# Reading an antibody interface with a bacterial 3D domain-containing protein

Our target was a bacterial 3D domain-containing protein, possibly just one domain of it: METTGYCKCGKCCGWERNIFLQPVYSSGPNKGKPKKVGITASGTKADIGTIAADPNYYPFGTIMYIPGYGWGCVEDVGGAIKGQHIDLFFKSHKKALEWGRKTVEVQIWKPKS

Our starting binder was an antibody Fv: VH: QVQLVQSGAEVKKPGSSVKVSCKASGYTSRFNTIHWVRQAPGQGLEWMGWILISYDVTQYNEKFKGRVTITADKSTSTAYMELSSLRSEDTAVYYCAREMSGGLYWGQGTTVTVSS VL: DIQMTQSPSSLSASVGDRVTITCKASQNINKYLAWYQQKPGKAPKSLISSATTLQSGVPSRFSGSGSGTDFTLTISSLQPEDFATYFCQQTFISLRTFGQGTKVEIK

Predicted complex (target, then binder):
């Protein structure tokens, strides 16, 4: 499974500050509208262990073990996150970049429907 | 500060069961994974299994399948390991360990002695 | 299952010696290996994660190296408090396995 890292920062999550220093979307159809920084697509607070994944393959609540990262739970999505690609949350942009882009063997426990 | 406190030493007869508790106190993350590891006298470390308390997910060492059951009480942050059909070779110190970034934080150990 | 084989099983050394312990995995585990130290009558203590990352409070005389299948723990100058048993553990998969241990004894 291909993995990358992301953080709360504007570069990773598509936001920037307006002239009032408020976070807003930096691109797309919502550009300039208020953004709740650090809140995942499932409504949780992003933290170490938050995973962004394709919801068609990995429903919210899917548990994963990722070598080097540890345990995670699918709680988020991203426009570029499709198929067998997952994005791993880090508290800083530096740590997300240090993870880089790499393919690892991931163990998965899907929630029961 | 996280502490793991295990239940006290036990002496058991062959064929019986033992249930060891492991209470985590202090700050814990949402991925509260507790491992169980045993060590027979003069021997190495033998991994028995883990439980991810908040998500009720477990995995066991196949060597123990059918004899070990790992459970947890999320409301008290306590994990339990039950080993059934005890034999003399199950005499060991049983450790719980919390998985954290950078390694395991171990409880004090629980000595289980199986003798007739 | 991923088997972990340590060598030697035991060694005798003097204070100040350089000590090297090896750990071999039965398959490629990348860098996902931990080292633990255990003193008699005590629970193990984490020394190194991800083959090379020294844990907080661990003296700099401890170092780890290797990747793939072959890993090494080195103590650059053995101290009296370092006489203990050392274990490796793979963290590549959630089904964990330990090496059999290496006992470091006073000569």
């Amino acid at each position: 499974m291909e993995t990358t890292g992301y953080c709360k920062c504007g570069k990773c999550c598509g936001w920037e500050r307006n002239i009032f220093l408020q976070p807003v979307y930096s691109s797309g159809p919502n550009k300039g509208k208020p953004k709740k920084v650090g809140i995942t697509a499932s409504g949780t607070k992003a933290d170490i262990g938050t995973i962004a994944a394709d919801p068609n393959y990995y429903p919210f609540g899917t548990i994963m073990y990722i070598p080097g990262y540890g345990w995670g739970c699918v709680e988020d999505v991203g426009g570029a996150i499709k198929g067998q690609h997952i994005d791993l949350f880090f508290k800083s942009h530096k740590k997300a970049l240090e993870w880089g882009r790499k393919t690892v063997e991931v163990q998965i426990w899907k929630p029961k429907s | 500060q996280v502490q793991l406190v295990q239940s006290g030493a036990e002496v058991k007869k062959p064929g019986s069961s033992v249930k060891v508790s492991c209470k985590a106190s202090g700050y814990t993350s949402r991925f509260n994974t507790i491992h169980w590891v045993r060590q027979a006298p003069g021997q190495g470390l033998e991994w028995m299994g883990w439980i991810l308390i908040s998500y009720d997910v477990t995995q066991y060492n196949e060597k123990f399948k059918g004899r070990v059951t790992i459970t947890a009480d999320k409301s008290t942050s306590t994990a339990y390991m039950e080993l059934s059909s005890l034999r003399s070779e199950d005499t060991a110190v049983y450790y719980c360990a919390r998985e954290m970034s950078g390694g395991l934080y171990w409880g004090q150990g629980t000595t289980v002695t199986v003798s007739s | 299952d991923i088997q972990m084989t340590q060598s030697p099983s035991s060694l005798s050394a003097s204070v100040g010696d350089r000590v090297t312990i090896t750990c071999k995995a039965s398959q490629n585990i990348n860098k996902y290996l931990a080292w633990y130290q255990q003193k008699p009558g005590k629970a193990p203590k984490s020394l190194i994660s991800s083959a090379t990352t020294l844990q907080s409070g661990v003296p700099s005389r401890f170092s780890g190296s290797g990747s793939g299948t072959d890993f090494t723990l080195t103590i650059s100058s053995l101290q009296p408090e370092d006489f203990a048993t050392y274990f490796c553990q793979q963290t590549f998969i959630s089904l964990r396995t330990f090496g059999q241990g290496t006992k470091v004894e006073i000569k």

Binder residues carry the label HC for heavy chain or LC for light chain, and unlabelled residues belong to the target. Numbering runs sequentially along each chain. All structures and binding effects here were computed, and none was measured.

Let us look at the site. Target Trp71 lay on a strand, surrounded by HC Phe31, HC Thr33, HC Trp50, HC Leu52, HC Glu99 and LC Ser94. The heavy chain also reached hydrophobic Ile63, Cys73 and Trp109, along with polar Thr50 and Glu75. The light chain met strand residues Tyr65 and Gln107 and the loop at Pro67 and Gly68. Each variant was compared with the parent sequence, meaning the best design up to that point.

## HC Arg30Pro with LC Thr91Pro/Phe92Leu/Ile93Lys

With HC Arg30Pro and LC Thr91Pro/Phe92Leu/Ile93Lys, predicted affinity worsened. In CDR-H1, HC Arg30 had formed a salt bridge with Glu75 and hydrogen bonds to Thr50 and the Ile48 backbone. Proline kept none of these. In CDR-L3, contacts with Tyr65 and Pro67 survived, and LC Lys93 gained a salt bridge to Glu105. Losing the arginine plausibly outweighed that gain, although no mutation was isolated.

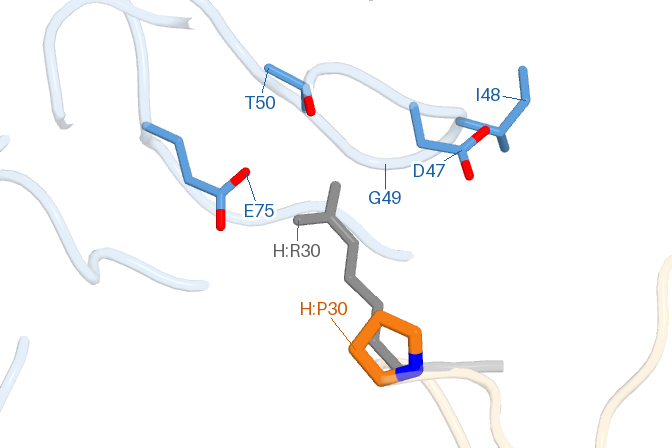
HC Arg30Pro beside target Ile48, Thr50 and Glu75, with the old side chain gray, the new one orange and the target blue. In every panel, a dashed line is a polar contact in that particular model; a bond that most other predictions lack is treated as absent in the text.

## HC Phe31Ile/Thr33His/Trp50Tyr with LC Ser94Gln

Against the parent sequence, HC Phe31Ile/Thr33His/Trp50Tyr with LC Ser94Gln was predicted to be far worse. Every replaced residue had touched Trp71, so reshaping them together may have spoiled the fit around its ring. The variant could not be placed reliably, leaving its contacts unknown.

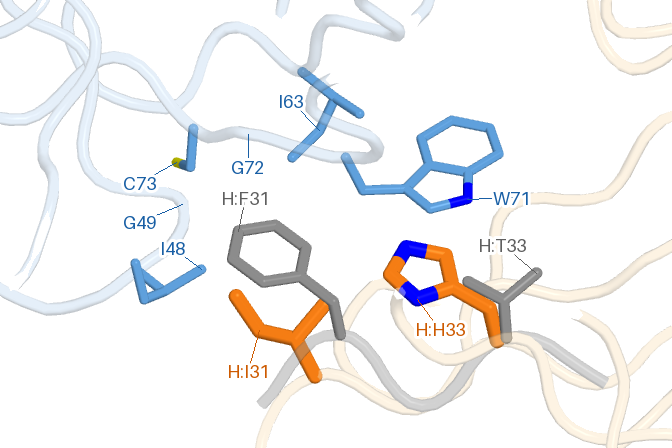
HC Phe31Ile/Thr33His laid onto the earlier design's pose, near target Gly49, Trp71 and Cys73.

## LC Tyr32Phe

LC Tyr32Phe left the antibody an equally good binder in the prediction. This CDR-L1 ring rested against Pro67 and Gly68 with or without its hydroxyl, suggesting that the ring supplied the useful contact. The parent sequence kept tyrosine.

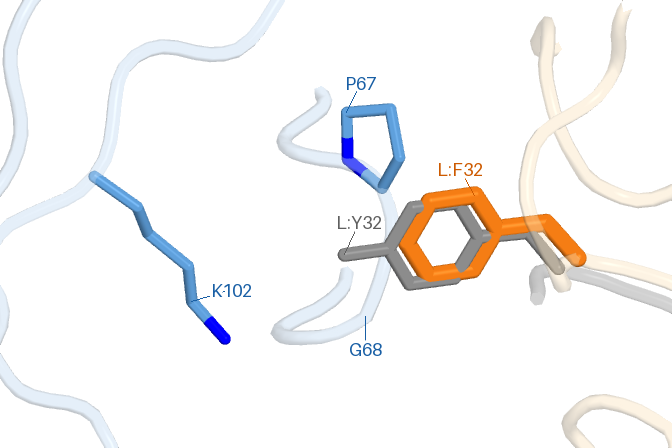
LC Tyr32Phe beside target Pro67 and Gly68.

## HC Arg30His/Thr33Ile/Glu99Gln with LC Ser94Lys

The computed binding outcome for HC Arg30His/Thr33Ile/Glu99Gln with LC Ser94Lys was a large loss. The original residues had made polar contacts across the site, including with Glu75, Trp71 and Gln107. No dependable binding arrangement emerged for the variant, so we cannot say which of those failed.

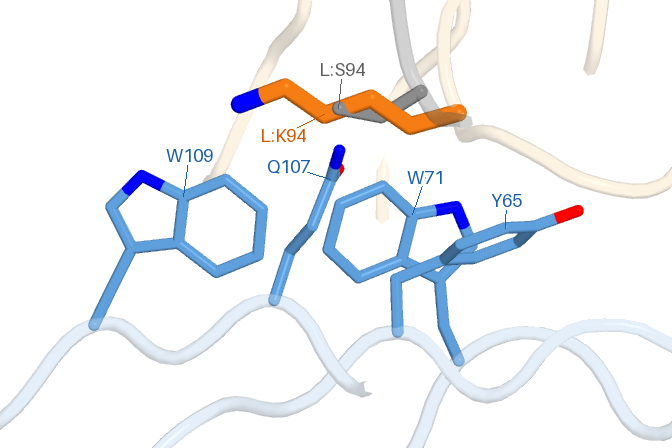
LC Ser94Lys with target Tyr65, Trp71, Gln107 and Trp109.

## HC Phe31Leu/Tyr55His with LC Tyr32Trp/Ser94Leu

The prediction marked HC Phe31Leu/Tyr55His with LC Tyr32Trp/Ser94Leu as affinity-reducing. The smaller HC Leu31 lost Gly49 and Cys73, and HC His55 also lost Cys73. LC Trp32 kept the loop contacts, while LC Leu94 reached Trp109 but gave up serine's side-chain hydrogen bond to Gln107. The bond from HC Glu99 to Trp71 disappeared too. Thinner heavy-chain packing and lost hydrogen bonds could each have contributed.

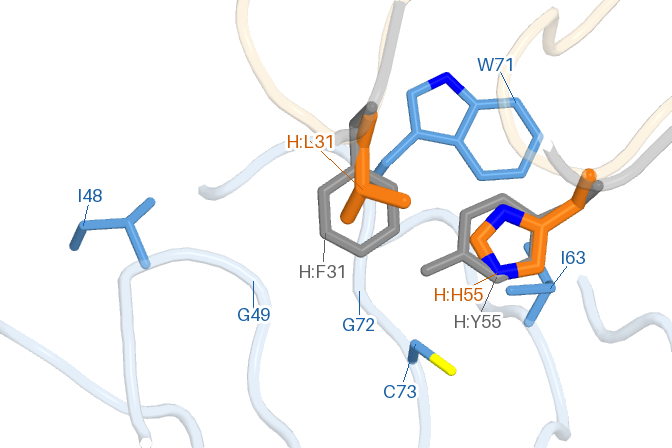
HC Phe31Leu/Tyr55His near target Gly49, Ile63, Trp71 and Cys73.

## LC Arg96Lys

LC Arg96Lys left predicted affinity as it was. In CDR-L3, lysine preserved arginine's hydrogen bond to Tyr65 but lost the packing against it, while HC Glu99 gained a bond to that same tyrosine. Either positively charged donor apparently served, and arginine stayed.

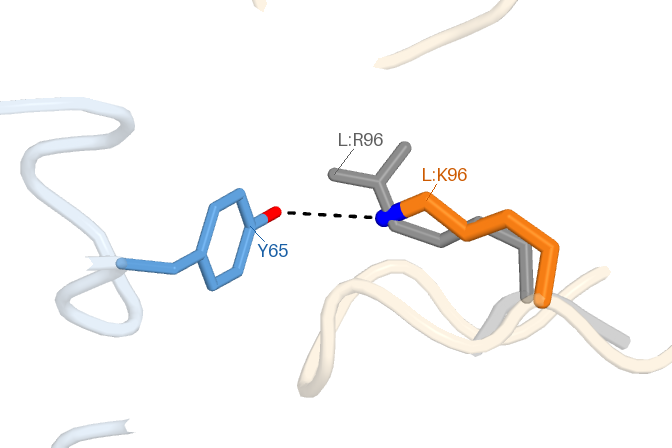
LC Arg96Lys beside target Tyr65.

## HC Tyr55His

With HC Tyr55His alone, predicted affinity was maintained. The smaller CDR-H2 ring held on to Ile63 but lost Cys73, and HC Leu52 slipped off Trp71. Those contacts seemed dispensable here, which suggests that the earlier loss involving this histidine depended on its companion mutations. The parent sequence was unchanged.

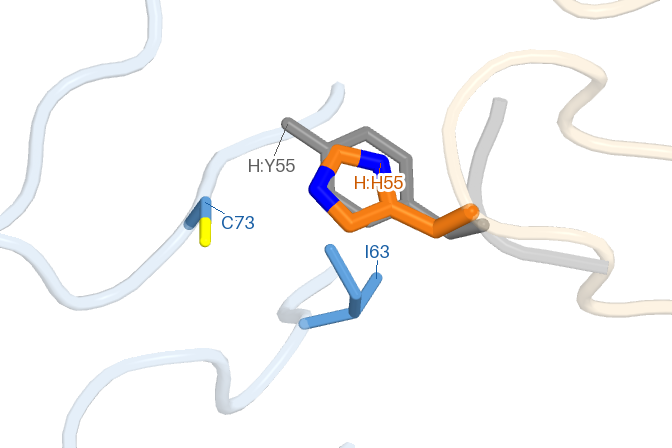
HC Tyr55His beside target Ile63 and Cys73.

## HC Phe31Trp/Tyr55Arg with LC Ile93Glu/Ser94Arg

Compared with the parent sequence, HC Phe31Trp/Tyr55Arg with LC Ile93Glu/Ser94Arg was computed to be far worse. There was no trustworthy complex to inspect. Long, charged arginines may have been poor replacements for a ring against hydrophobic Ile63 and a small serine against Tyr65 and Trp71, but that remains conjecture.

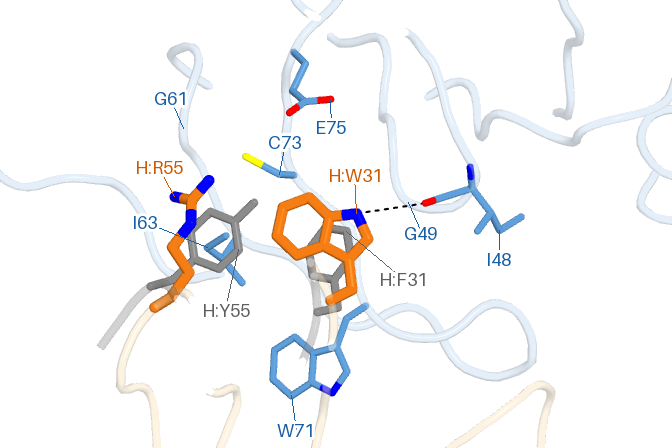
HC Phe31Trp/Tyr55Arg with target Ile63, Trp71, Cys73 and Glu75.

## LC Thr91His

LC Thr91His made the antibody a stronger predicted binder and entered the parent sequence. Before and after, this CDR-L3 position bonded to Tyr65 through its backbone. Because the mutation came alone, we can credit histidine with the gain, although the unchanged contact did not explain it.

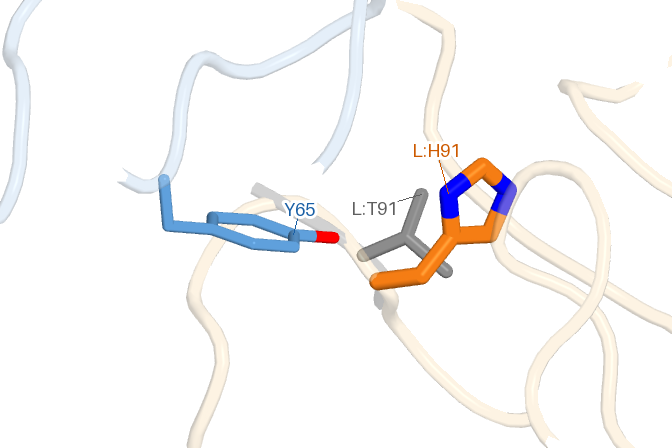
LC Thr91His beside target Tyr65.

## HC Ser101Asp

The modelled outcome for HC Ser101Asp, against the new parent sequence, was a wash. Neither residue made lasting contact with the target from this CDR-H3 position, so the added negative charge presumably had no partner there. Serine stayed.

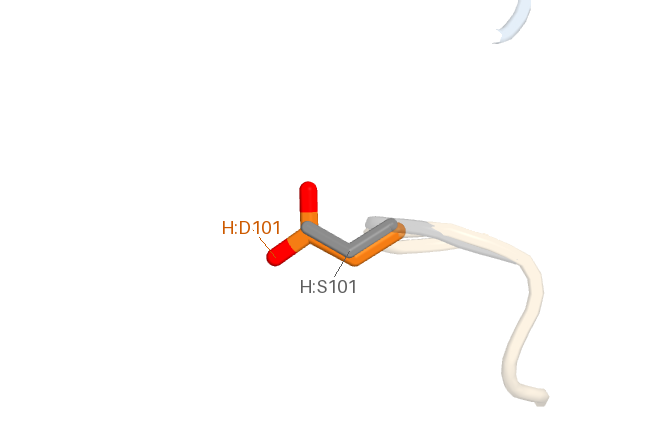
HC Ser101Asp, with no target residue near enough to draw.

## HC Arg30Thr/Phe31Trp/Thr33Ala with LC Tyr32Gln

HC Arg30Thr/Phe31Trp/Thr33Ala with LC Tyr32Gln was predicted to be affinity-neutral and was not carried forward. Consider how much was given up: the arginine's polar network, the HC Thr33 hydrogen bond to Trp71, most of the LC Tyr32 loop contact, and HC Leu52 packing against Ile63. However, HC Trp31 retained phenylalanine's contacts, reached Ile63 and bonded to the Ile48 backbone. Its larger ring, which carries a hydrogen-bond donor, may have compensated.

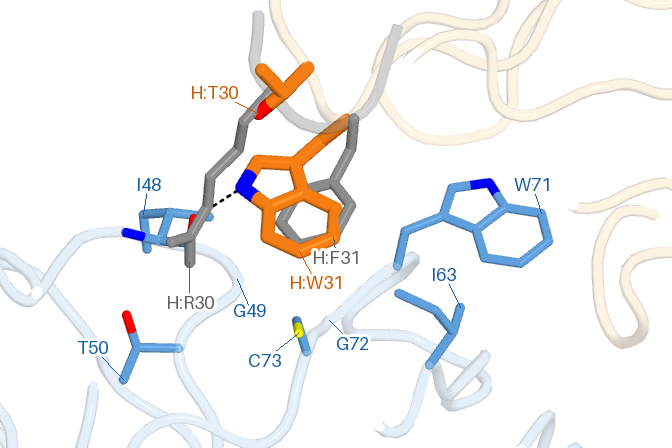
HC Arg30Thr/Phe31Trp near target Ile48, Thr50, Ile63 and Trp71.

## HC Arg30Lys/Leu52Lys with LC Phe92Gln/Ile93Trp

HC Arg30Lys/Leu52Lys with LC Phe92Gln/Ile93Trp sharply weakened predicted affinity. HC Lys30 kept Thr50 and Glu75 but lost the bonds to the target backbone, and HC Thr33 lost its bond to Trp71. LC Gln92 still met Pro67, while LC Trp93 touched Glu105 as well as Gln107. HC Lys52 lay against Ile63 and Trp71 as leucine had. Putting charge on that hydrophobic patch was a plausible cost, though never tested alone.

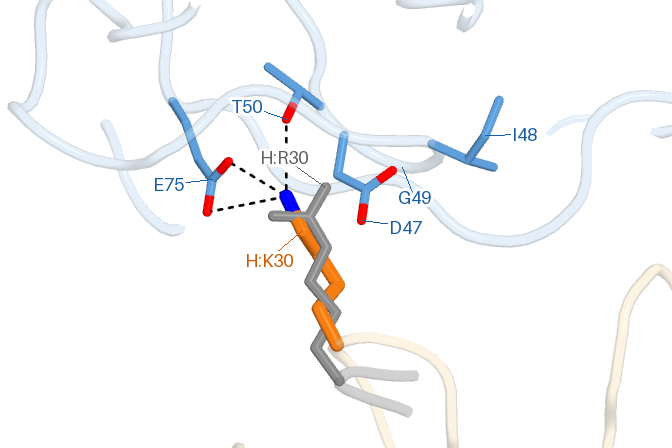
HC Arg30Lys near target Ile48, Gly49, Thr50 and Glu75.

## HC Arg30Tyr

With HC Arg30Tyr, computed affinity worsened. Tyrosine offered a hydrogen bond to Glu75 in place of the salt bridge, and lost Ile48, Gly49 and Thr50 altogether. Here the position was isolated, and we can infer that arginine's charged, branched tip suited this polar patch better than a neutral ring.

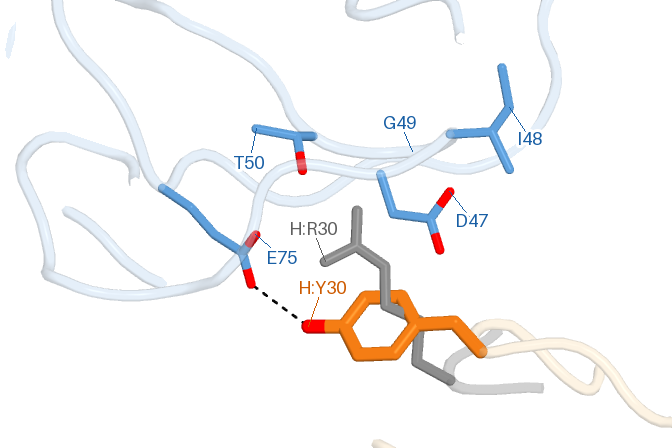
HC Arg30Tyr beside target Ile48, Gly49, Thr50 and Glu75.

## HC Arg30Lys with LC Tyr32Phe/Phe92Met/Ser94Asn

Set against the parent sequence, HC Arg30Lys with LC Tyr32Phe/Phe92Met/Ser94Asn came out worse in the prediction. This time HC Lys30 retained only the Glu75 salt bridge. LC Phe32 preserved the loop packing, LC Met92 shifted from Pro67 to Glu105, and LC Asn94 lost the side-chain bond to Gln107 while keeping the backbone one. Eroded hydrogen bonding on both chains may explain the decline.

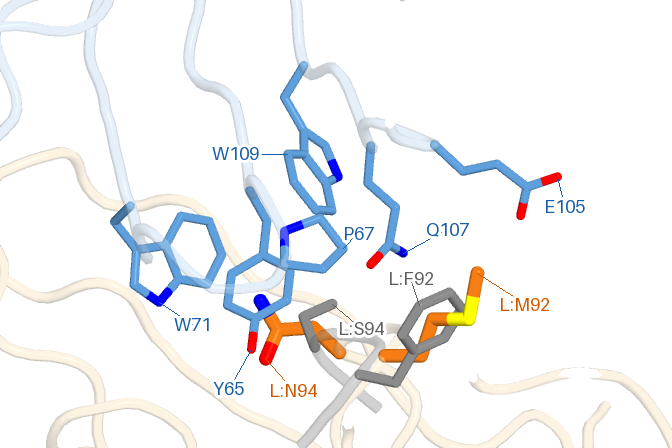
LC Phe92Met/Ser94Asn near target Tyr65, Pro67, Glu105 and Gln107.

## HC Thr33Ile/Trp50Val/Gln59Leu with LC Phe92Val

The predicted outcome for HC Thr33Ile/Trp50Val/Gln59Leu with LC Phe92Val was a wash, so the parent sequence stood. HC Ile33 touched Trp71 without a hydrogen bond, while HC Val50 only grazed it and lost Trp109. In return, HC Leu59 settled against Trp109, and HC Val57 picked up Ile63 as HC Leu52 released it. LC Val92 kept Pro67, though LC Ile93 lost Gln107. Redistributed hydrophobic packing may have balanced the losses.

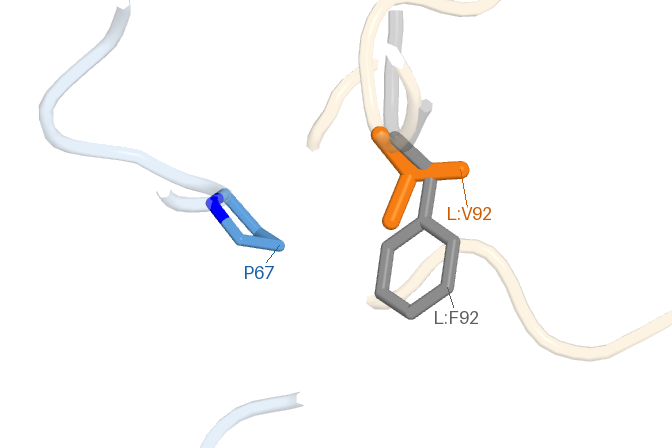
LC Phe92Val beside target Pro67.

## HC Leu52Ile/Gly102Leu with LC Phe92Tyr/Ile93Leu

HC Leu52Ile/Gly102Leu with LC Phe92Tyr/Ile93Leu was computed to be affinity-enhancing, and this variant became the parent sequence. In CDR-H3, HC Leu102 reached Gly68, where glycine had made no stable contact. LC Tyr92 kept Pro67 and added packing and a hydrogen bond to Glu105, as its new hydroxyl would allow. LC Leu93 stayed against Gln107.

Meanwhile, HC Ile52 kept Trp71 but lost Ile63, and LC Arg96 lost its bond to Tyr65. The new contacts with the target's loops probably outweighed these losses, but the credit belongs to the mutations as a group.

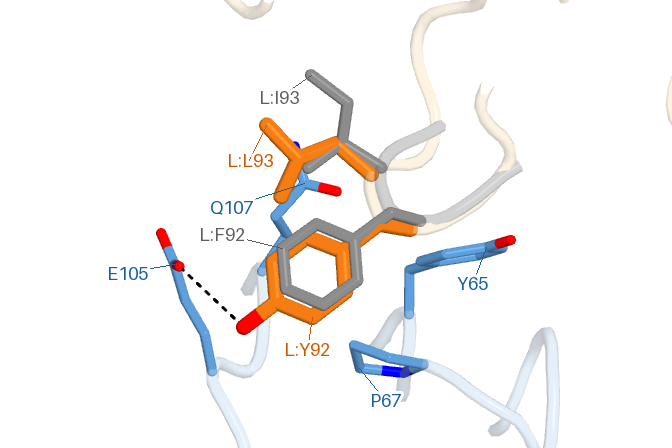
LC Phe92Tyr/Ile93Leu near target Pro67, Glu105 and Gln107.

## HC Val57Ile with LC Tyr92Trp/Ser94Val/Arg96Phe

HC Val57Ile with LC Tyr92Trp/Ser94Val/Arg96Phe greatly weakened modelled affinity. LC Trp92 lost Glu105, and LC Val94 touched Gln107 without any hydrogen bond. LC Phe96, like the arginine before it, merely brushed Tyr65. HC Ile57 gained Ile63 and LC Tyr32 bonded to the Gly68 backbone, but packing elsewhere thinned at Trp71, Pro67 and Gln107. A more hydrophobic CDR-L3 seemed poorly matched to this polar edge of the site.

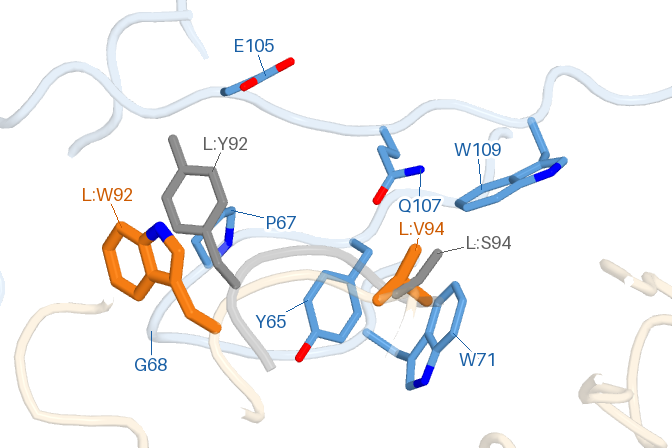
LC Tyr92Trp/Ser94Val near target Pro67, Trp71, Glu105 and Gln107.

## HC Glu99Asp with LC Tyr32Phe/Tyr92His/Leu93Met

With HC Glu99Asp and LC Tyr32Phe/Tyr92His/Leu93Met, predicted affinity worsened. HC Asp99 still bonded to Trp71, and LC Phe32 and LC Met93 preserved their predecessors' packing. LC His92 kept the Glu105 hydrogen bond but no longer lay against Pro67 or Glu105, and HC Arg30 lost its packing against Gly49. The smaller ring at LC position 92 may have mattered, though the other mutations cannot be excluded.

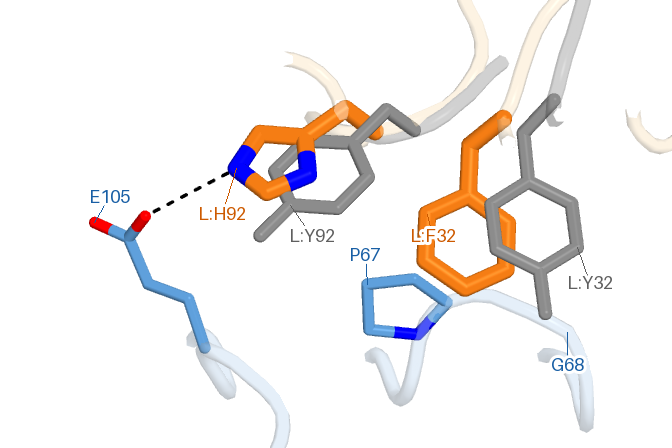
LC Tyr32Phe/Tyr92His near target Pro67, Gly68 and Glu105.

## The final design and what this target wants

The best design overall carried HC Leu52Ile/Gly102Leu and LC Thr91His/Phe92Tyr/Ile93Leu: VH: QVQLVQSGAEVKKPGSSVKVSCKASGYTSRFNTIHWVRQAPGQGLEWMGWIIISYDVTQYNEKFKGRVTITADKSTSTAYMELSSLRSEDTAVYYCAREMSLGLYWGQGTTVTVSS VL: DIQMTQSPSSLSASVGDRVTITCKASQNINKYLAWYQQKPGKAPKSLISSATTLQSGVPSRFSGSGSGTDFTLTISSLQPEDFATYFCQQHYLSLRTFGQGTKVEIK

It was predicted to be far better than the starting antibody, with moderate confidence in the modelled interface.

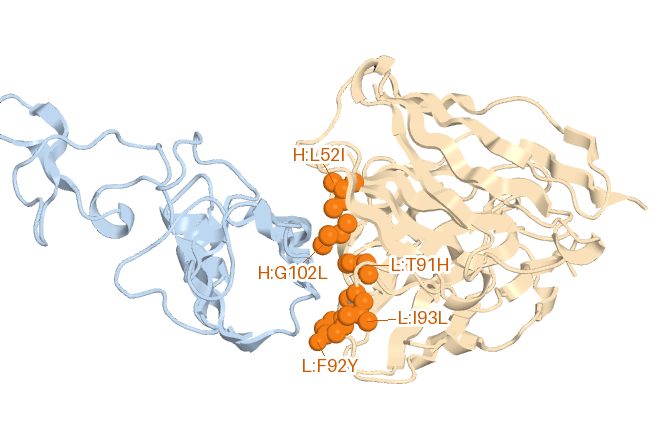
The whole final complex, with the target pale blue, the binder pale orange and side chains that differ from the start as orange spheres.

So what should you take away? The predictions favored hydrophobic cover around Trp71, with an aromatic ring at HC position 31 and an aliphatic side chain at HC position 52. At Thr50 and Glu75 they favored HC Arg30, whose replacement was tolerated only in a variant that also carried HC Trp31. HC Thr33, HC Trp50 and HC Tyr55 lined the interface but were each replaceable in some setting.

Toward Tyr65 and the neighboring loops, the predictions favored LC His91, and accepted tyrosine or phenylalanine at LC position 32. As part of a group, they favored HC Leu102 against Gly68 and LC Tyr92, which combined ring packing with a bond to Glu105. They also appeared to favor small, polar LC Ser94 against Gln107: every variant that replaced it fared worse, although none changed it alone.

The predictions argued against adding charge over Ile63 and Trp71, and against giving up the hydrogen bonds to Glu105 and Gln107 for hydrophobic bulk.